How does a small protein take hold of a surface crowded with arginine and lysine? These side chains are long and flexible, charged at the tip and hydrocarbon along the stem, and any partner has to compete with water for them. Our example is a largely helical site, with a few nonpolar residues among the charges, on small ribosomal subunit protein bS20 from the SAR202 cluster.

The target sequence: MPAAKARRQSVKNSQRNGSVRTATRTSIGKALRSVEGGDVDAATTSVGDAIRSIDLAVRKGLMHRNAAARRKSRISARLNKLQNA

The starting design, a 94-residue minibinder: SVEEELELLEKLDKLLTELLEEIKSGKLTKESVVRYTVKFGRILKKLPSEEAFEDIKKYFSKIPDEKAREKAIESIKRMYETAKKRKEAAEANQ

The two are predicted to dock like this:
């Protein structure tokens, strides 16, 4: 009976998805903190990292594409304001 | 704090997604529009950012019932302006 294997794989998928959600939230938080700190180079890097993490979450079905678009737009706009300040 | 802002933005994004789904499915009622307006207003009270206000307005513009749409946009604009003035007043006292 492969039921135990199916259960183990379901638990592993849930744990991996949780890690992706957490990593995405952490990267967005880092991007926001970096922009608030005013270091354009650090903010540019962290915003890029956050965008990549958001895109991964969408590909894995963990974030609705509309929510992803809003979050990317917000952090990009904040970076743009910092760059133009 | 950034953590508080992130929590508020996550709540905002969840509500916006739910609103859009109710608009698409035809399940949106006048009462549910009022409930969304209150929930969005609570977020704007703590996070009176132009970004959040414009997102809410964009989605409210998709409400089919013209009267409900106009009232909701007017209400959220008033809530945003009030919250923005309070934040500016608090910062001026620093």
């Amino acid at each position: 009976m492969p039921a135990a294997k199916a259960r183990r794989q379901s638990v592993k998928n849930s744990q991996r998805n949780g890690s992706v959600r957490t990593a995405t939230r952490t990267s967005i938080g880092k991007a926001l903190r970096s922009v608030e700190g005013g270091d354009v180079d650090a903010a540019t890097t962290s915003v890029g990292d956050a965008i990549r993490s958001i895109d991964l979450a969408v590909r894995k079905g963990l974030m609705h594409r509309n929510a992803a678009a809003r979050r990317k737009s917000r952090i990009s706009a904040r970076l743009n304001k910092l760059q133009n300040a | 704090s950034v953590e508080e802002e992130l929590e508020l933005l996550e709540k905002l994004d969840k509500l916006l997604t739910e609103l859009l789904e109710e608009i698409k499915s035809g399940k949106l009622t006048k009462e549910s529009v009022v409930r969304y307006t209150v929930k969005f207003g609570r977020i704007l009270k703590k996070l009176p950012s132009e970004e959040a206000f414009e997102d809410i307005k964009k989605y409210f513009s998709k409400i089919p019932d013209e009267k409900a749409r106009e009232k909701a946009i007017e209400s959220i604009k008033r809530m945003y302006e009030t919250a923005k003035k309070r934040k500016e007043a608090a910062e001026a006292n620093q």

Every structure and binding effect described here is a computational prediction, not a measurement. Each round makes replacements in the best binder so far, which we call the template, and is judged against it. The first template is the starting design, which has no reliably modelled position on the target.

We begin with p.Asp13Glu, a variant whose predicted binding is weaker than the template's. The replacement keeps the negative charge in the binder's first helix and lengthens the side chain by one methylene group. Neither version settles into a dependable complex, so there are no contacts to explain the difference.

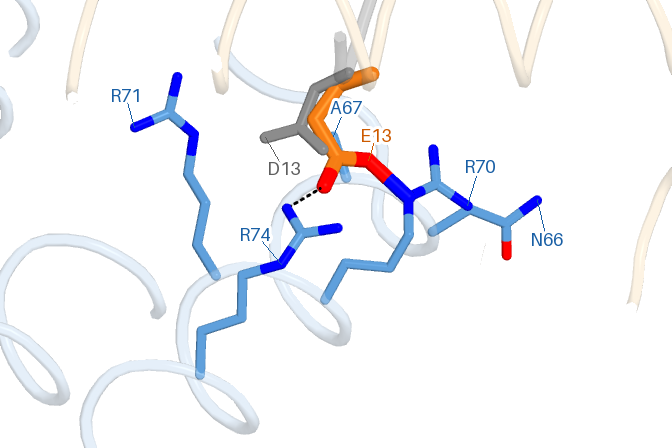
The site of p.Asp13Glu near target Arg70, Arg71 and Arg74, with the old side chain gray, the new one orange and target residues blue. Throughout, dashed lines are the polar contacts of just the one model drawn; the text goes by what most predictions agree on, which may be fewer bonds.

In the second round, p.Leu16Lys with p.Glu51Tyr is expected to lower affinity for the target. The first helix gains a positive charge and the third loses a negative one. Both shifts plausibly suit a basic surface poorly, but the placement remains uncertain and we cannot separate their effects.

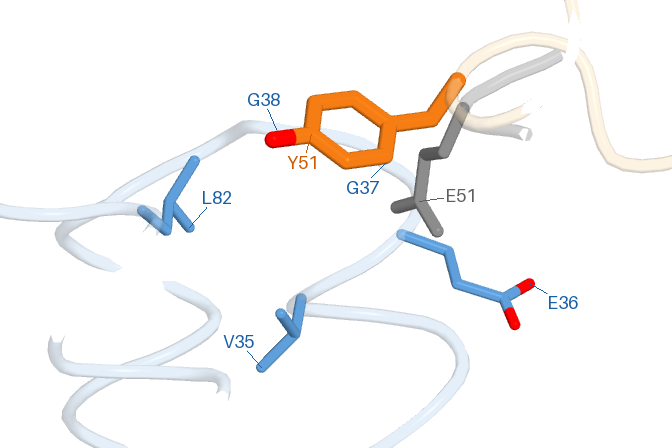
p.Glu51Tyr with target Val35, Glu36 and Leu82, the old binder laid onto the new pose.

Next we examine p.Glu5Leu with p.Leu6Tyr, and computed binding is diminished. Near the start of the first helix, an acid becomes nonpolar and a leucine becomes a bulkier aromatic. Again no trustworthy complex emerges to tell us why, and the starting design stays as the template.

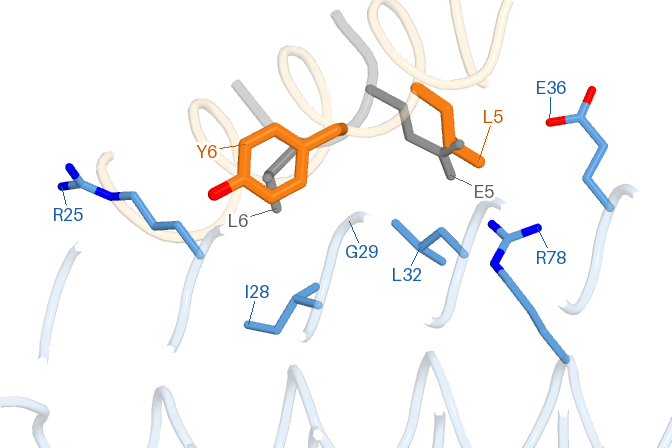
p.Glu5Leu and p.Leu6Tyr with target Arg25, Ile28, Leu32 and Arg78.

If the binder is edited by p.Thr17Asp, it is predicted to bind far more strongly. A defined complex now appears, in which the new carboxylate on the first helix forms a salt bridge with target Arg70. Binder Asp13, one turn away, pairs with the same arginine and with Arg71 and Arg74, while binder Val2 and Leu6 rest against the patch around target Gly29. The added acid probably helps fix the whole helix in one register. This variant becomes the template.

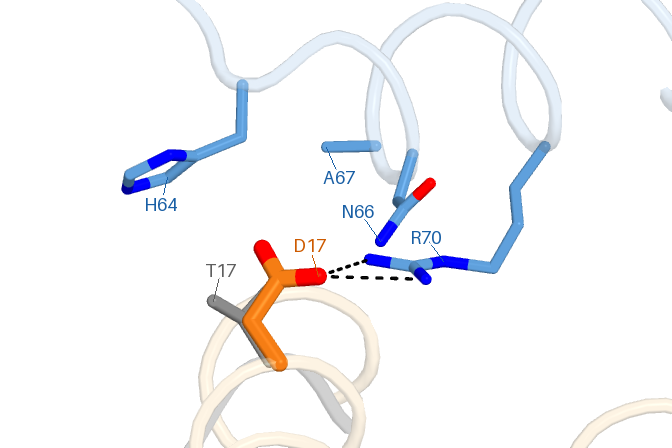
p.Thr17Asp with target His64, Asn66, Ala67 and Arg70.

The variant carrying p.Leu6Glu and p.Leu20Glu is modelled as binding much less tightly than this template. Binder Leu6 lies against target Arg25 and Ile28; the glutamate keeps the Ile28 contact, loses Arg25 and forms a salt bridge with Arg71. Binder Leu20 only grazes target Asn66, and its replacement makes a hydrogen bond there. New polar contacts therefore do not guarantee a gain. Stripping water from a charge beside Ile28 may cost more than they repay, though either replacement could be responsible.

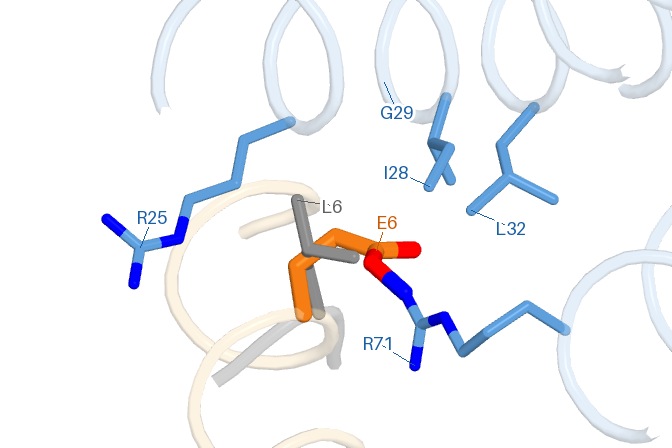
p.Leu6Glu with target Arg25, Ile28, Leu32 and Arg71.

Consider p.Asp13Pro: predicted affinity falls sharply. In the template, binder Asp13 bridges to target Arg70, Arg71 and Arg74, and also meets Arg70 through packing and a backbone hydrogen bond. Proline has no charge and lacks the amide hydrogen that a helix needs. Either defect could explain why the binder no longer finds a dependable position.

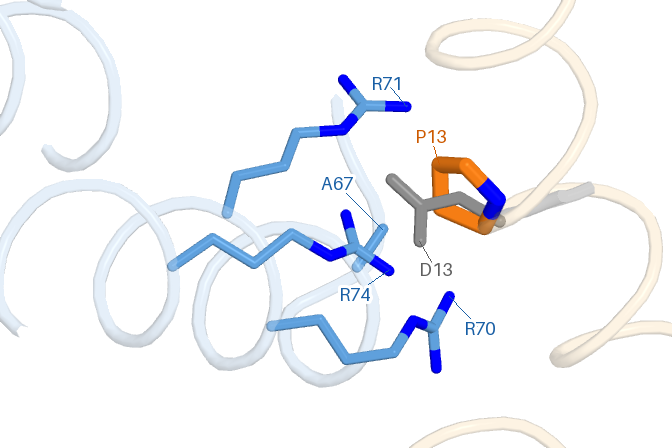
p.Asp13Pro with target Arg70, Arg71 and Arg74, the variant laid onto the template's pose.

In the variant with p.Val2Asp and p.Leu16Asp, the computed association is far weaker. Binder Val2 normally sits against target Gly29, Leu32 and Arg33, and binder Leu16 against Arg70. With aspartate at these positions, the complex becomes uncertain. A basic target evidently does not reward acid everywhere, perhaps because these spots call for hydrocarbon.

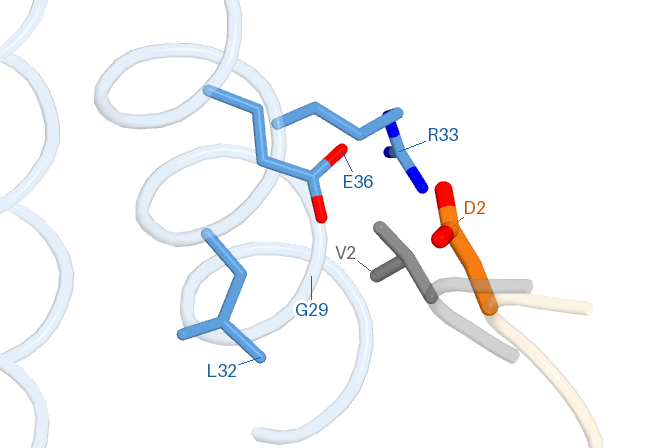
p.Val2Asp with target Gly29, Leu32, Arg33 and Glu36, the variant laid onto the template's pose.

Together, p.Asp55Gln and p.Tyr59Asp are expected to raise affinity. Both lie in the binder's third helix. Asp55 has a salt bridge with target Arg74, whereas the longer, neutral glutamine hydrogen-bonds to Arg74 and to the backbone of Arg70, and packs along both residues. At position 59, tyrosine's hydrogen bond to Arg70 becomes a salt bridge. Elsewhere, binder Glu5 gains contact with target Leu32, and binder Glu51 pairs with target Lys81.

In effect, the negative charge moves one turn along the helix, which seems to let the binder enclose Arg70 more fully. The credit belongs to the pair, and both replacements join Asp17 in the new template.

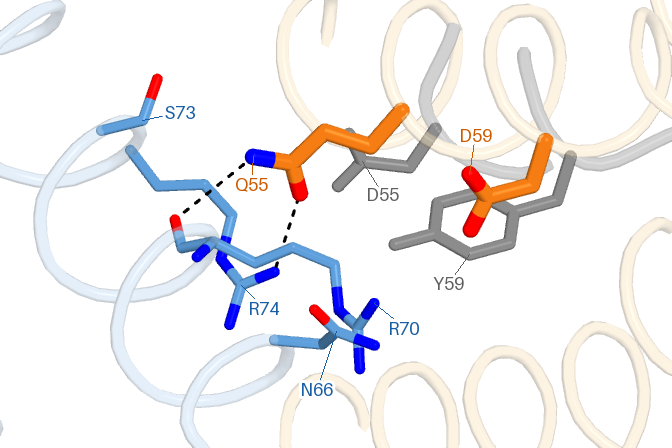
p.Asp55Gln and p.Tyr59Asp with target Asn66, Arg70, Ser73 and Arg74.

We now examine p.Asp13Gly, and modelled binding is greatly diminished. Glycine removes the side chain that pairs with target Arg70, Arg71 and Arg74 and, in this template, also touches Ala67. No reliable complex remains. As with proline, lost charge is a likely cause, although glycine too is unfavorable within a helix.

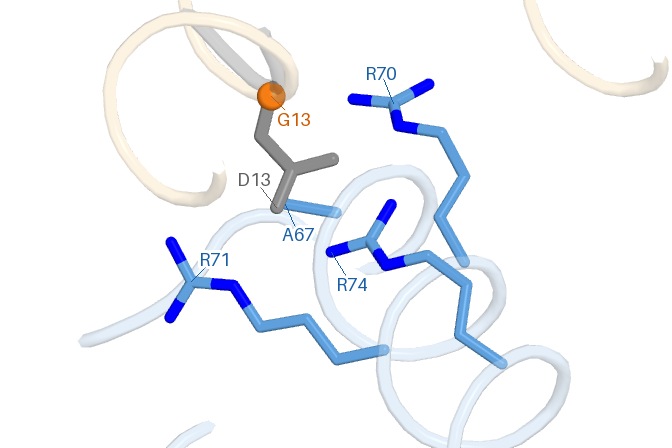
p.Asp13Gly with target Ala67, Arg70, Arg71 and Arg74, the variant laid onto the template's pose.

Given p.Glu7Gln and p.Asp13Gln, the binder is predicted to bind far less strongly. Binder Glu7 only brushes target Arg25, while Asp13 sits amid the arginines, and without these acids the placement is again unresolved. Glutamine is comfortable in a helix and can make hydrogen bonds, so the result supports a need for charge at position 13. The accompanying replacement keeps this from being a clean test.

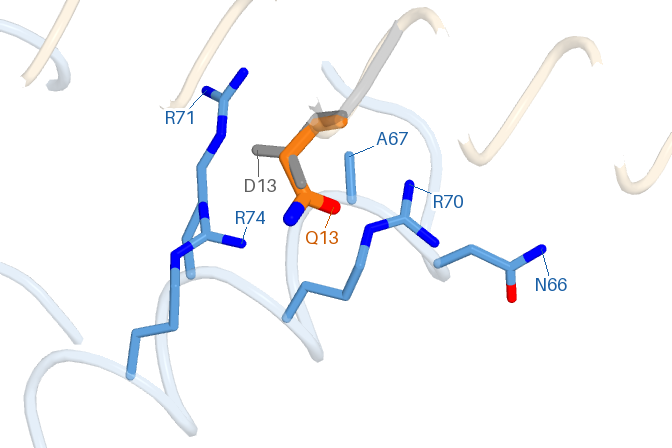
p.Asp13Gln with target Arg70, Arg71 and Arg74, the variant laid onto the template's pose.

The variant with p.Glu5Arg and p.Leu20Tyr has a much looser predicted hold than the template. Binder Glu5 lies against target Leu32 and pairs with Arg78. Arginine finds a new partner in target Glu36, but brings its positive charge close to Arg78. Tyr20, like the leucine before it, hardly reaches target Asn66. Binder Asp17 gains contact with target His64, while the Lys81 salt bridges and the hydrogen bond from binder Gln55 to the Arg70 backbone disappear. Repulsion at position 5 is a reasonable, though unisolated, explanation.

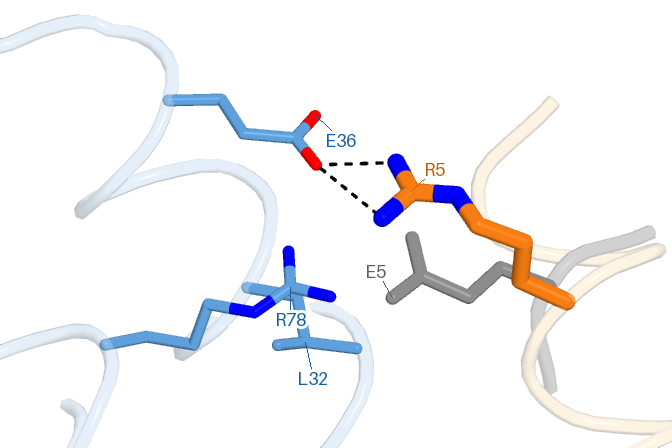
p.Glu5Arg with target Leu32, Glu36 and Arg78.

Consider p.Leu9Val with p.Glu50Arg: computed affinity is greatly lowered. Valine still rests on target Arg74, as leucine does, but it is shorter and less suited to a helix. In the third helix, binder Glu50 pairs with target Lys81, whereas arginine finds no lasting partner. The Glu51–Lys81 and Glu5–Leu32 contacts also go. Poorer packing, the reversed charge, or both may be at work.

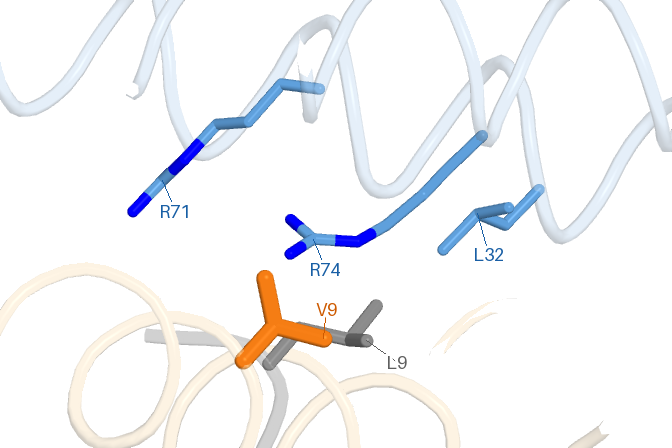
p.Leu9Val with target Leu32, Arg71 and Arg74.

In the p.Glu51Lys variant, predicted binding is about as strong as in the template. Binder Glu51 packs against target Arg74 and Ala77 and pairs with Lys81. Lysine preserves the packing, extends it to target Ser73 and adds a hydrogen bond there, while neither it nor binder Glu50 pairs with Lys81. Those salt bridges thus appear dispensable, or at least replaceable, and the hydrocarbon stem may matter more here than the charge. With no clear gain, the template keeps its glutamate.

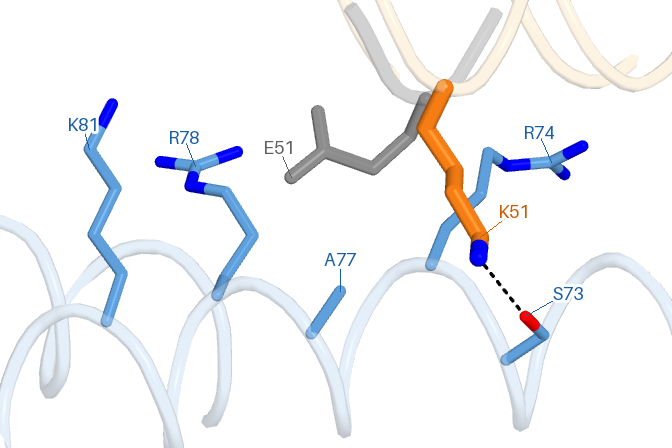
p.Glu51Lys with target Ser73, Arg74, Ala77 and Lys81.

The replacement p.Glu7Ile is expected to lower affinity. Old and new side chains alike make only glancing contact with target Arg25, so the direct contacts explain little. Elsewhere, the binder-to-target contacts Glu5–Leu32, Leu6–Arg25 and Glu50–Lys81 are lost. An exposed isoleucine may shift the helix, or the acid may have offered some attraction at a distance.

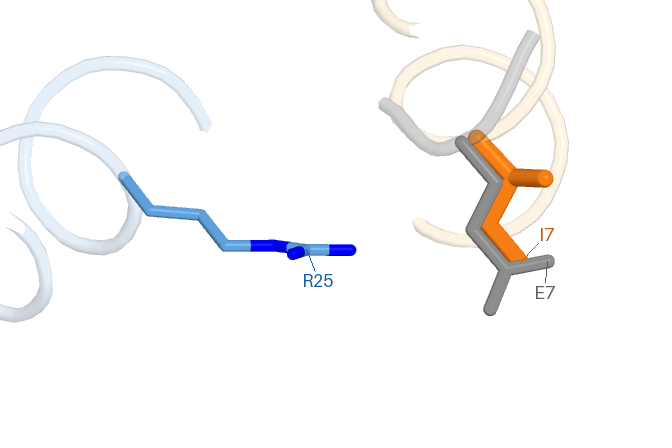
p.Glu7Ile with target Arg25.

Here we examine p.Val2Gln, and predicted binding is strongly diminished. Valine fits against target Gly29, Leu32 and Arg33. Glutamine keeps Arg33 but leaves the others, turning to pack against and hydrogen-bond with target Glu36. Binder Glu5 and Leu6 also come away from Leu32, and Glu50 from Lys81. A hydrogen bond at the rim seems a poor exchange for a snug nonpolar fit.

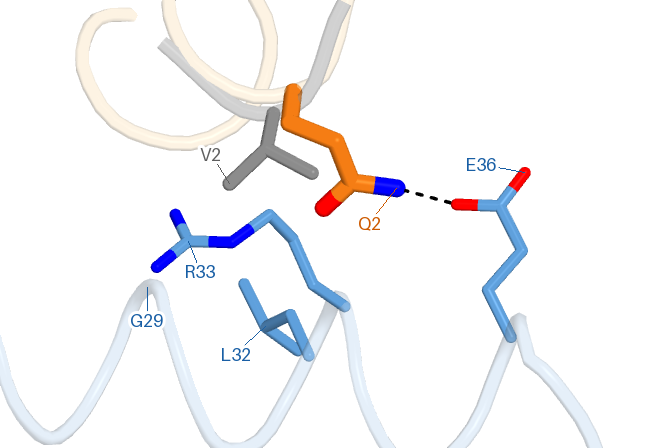
p.Val2Gln with target Gly29, Leu32, Arg33 and Glu36.

If the binder takes p.Leu12Phe, it is computed to bind much less strongly. Both residues, in the first helix, scarcely reach target Arg74, so that contact does not account for the drop. The binder-to-target contacts Glu5–Leu32, Asp13–Ala67 and Glu50–Lys81 vanish. Possibly the larger ring disturbs the packing of the binder's own helices.

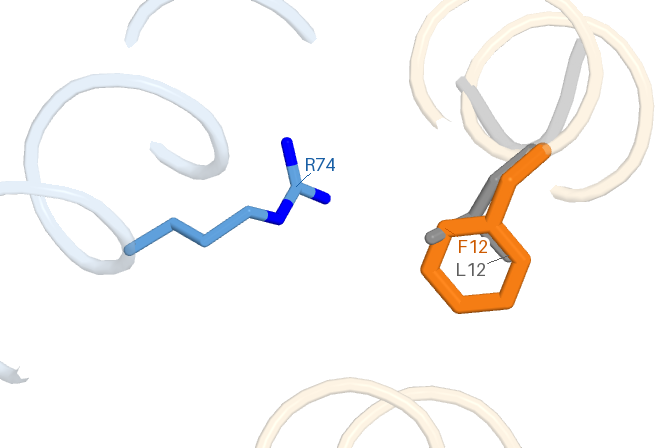
p.Leu12Phe with target Arg74.

The p.Val2Ala variant is modelled as binding far less tightly than the template. Alanine still touches target Leu32 and Arg33 but no longer reaches Gly29, and the Glu5–Leu32, Asp13–Ala67 and Glu50–Lys81 contacts again drop out. A glycine leaves a hollow on a helix surface, which valine's branches can apparently fill. Taken with aspartate and glutamine, this suggests that position 2 needs both nonpolar character and enough bulk.

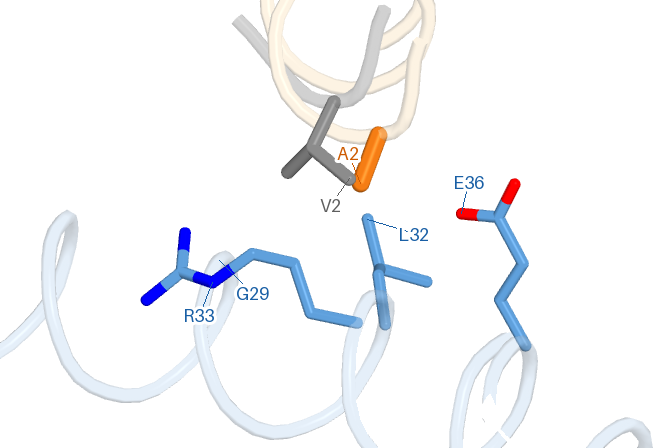
p.Val2Ala with target Gly29, Leu32, Arg33 and Glu36.

Consider p.Ser49Ala with p.Gln55Asn: predicted affinity is lowered. Binder Ser49, in a loop, just skims target Arg78, and alanine makes no steady contact. Asparagine, one methylene shorter than Gln55, retains the packing on target Arg70 and the hydrogen bond to Arg74, but loses the packing on Arg74 and the bond to the Arg70 backbone. The Glu3–Arg25 salt bridge, the Glu5–Leu32 contact and the Asp13–Arg70 backbone hydrogen bond also go. Shorter reach is a plausible cause, though the loop replacement may contribute.

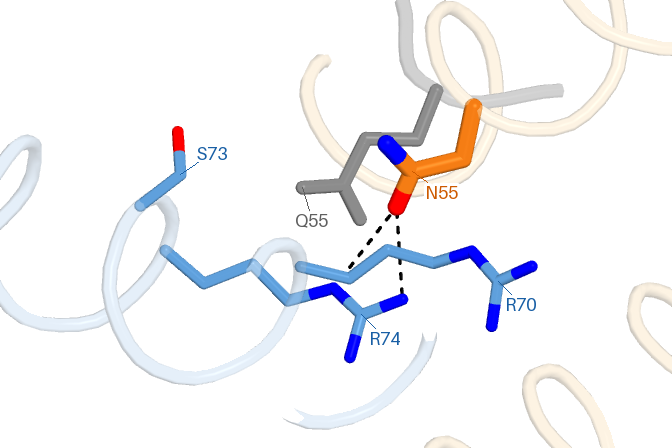
p.Gln55Asn with target Arg70, Ser73 and Arg74.

The best design overall is the template from the eighth round, carrying p.Thr17Asp, p.Asp55Gln and p.Tyr59Asp. Its interface is modelled with confidence, and it is predicted to bind far better than the starting design.

Its sequence: SVEEELELLEKLDKLLDELLEEIKSGKLTKESVVRYTVKFGRILKKLPSEEAFEQIKKDFSKIPDEKAREKAIESIKRMYETAKKRKEAAEANQ

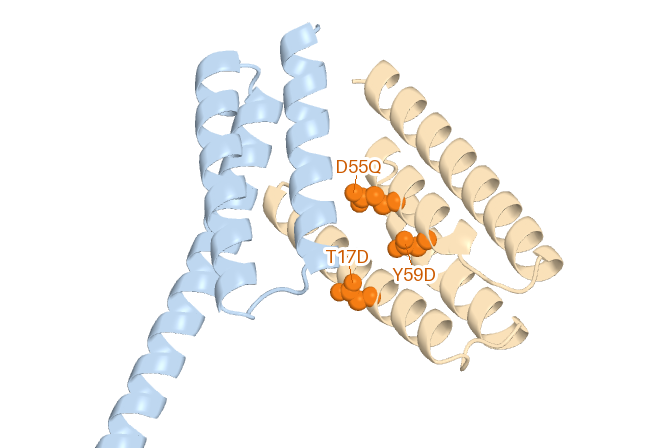
The whole final complex, with the target pale blue, the binder pale orange and the side chains that differ from the start as orange spheres.

What, then, does this target want? The predictions favor short acids gathered at its arginine cluster: binder Asp13 facing target Arg70, Arg71 and Arg74, with Asp17 and Asp59 converging on Arg70. Asp59 is favored in partnership with Gln55, a neutral side chain long enough to lie along Arg70 and Arg74 and hydrogen-bond to them.

At the other end of the first helix, they favor a compact nonpolar anchor, with binder Val2 and Leu6 over target Gly29 and Leu32. Binder Leu9 and Leu16 lie along target Arg74 and Arg70, while Glu3 and Glu10 pair with Arg25 and Glu5 with Arg78, although none of these is tested alone. Position 51 is more forgiving, accepting glutamate or lysine.

The predictions argue against removing the acid at position 13, shrinking Val2 or making it polar, and probably against putting acids in the nonpolar contacts or a positive charge beside target Arg78. Even Glu7 and Leu12, which hardly meet the target, fare better than the bulky nonpolar side chains tried in their place. The favored binder offers carboxylates to the arginines' charged tips and well-fitted hydrocarbon to their stems and to the patch beside them.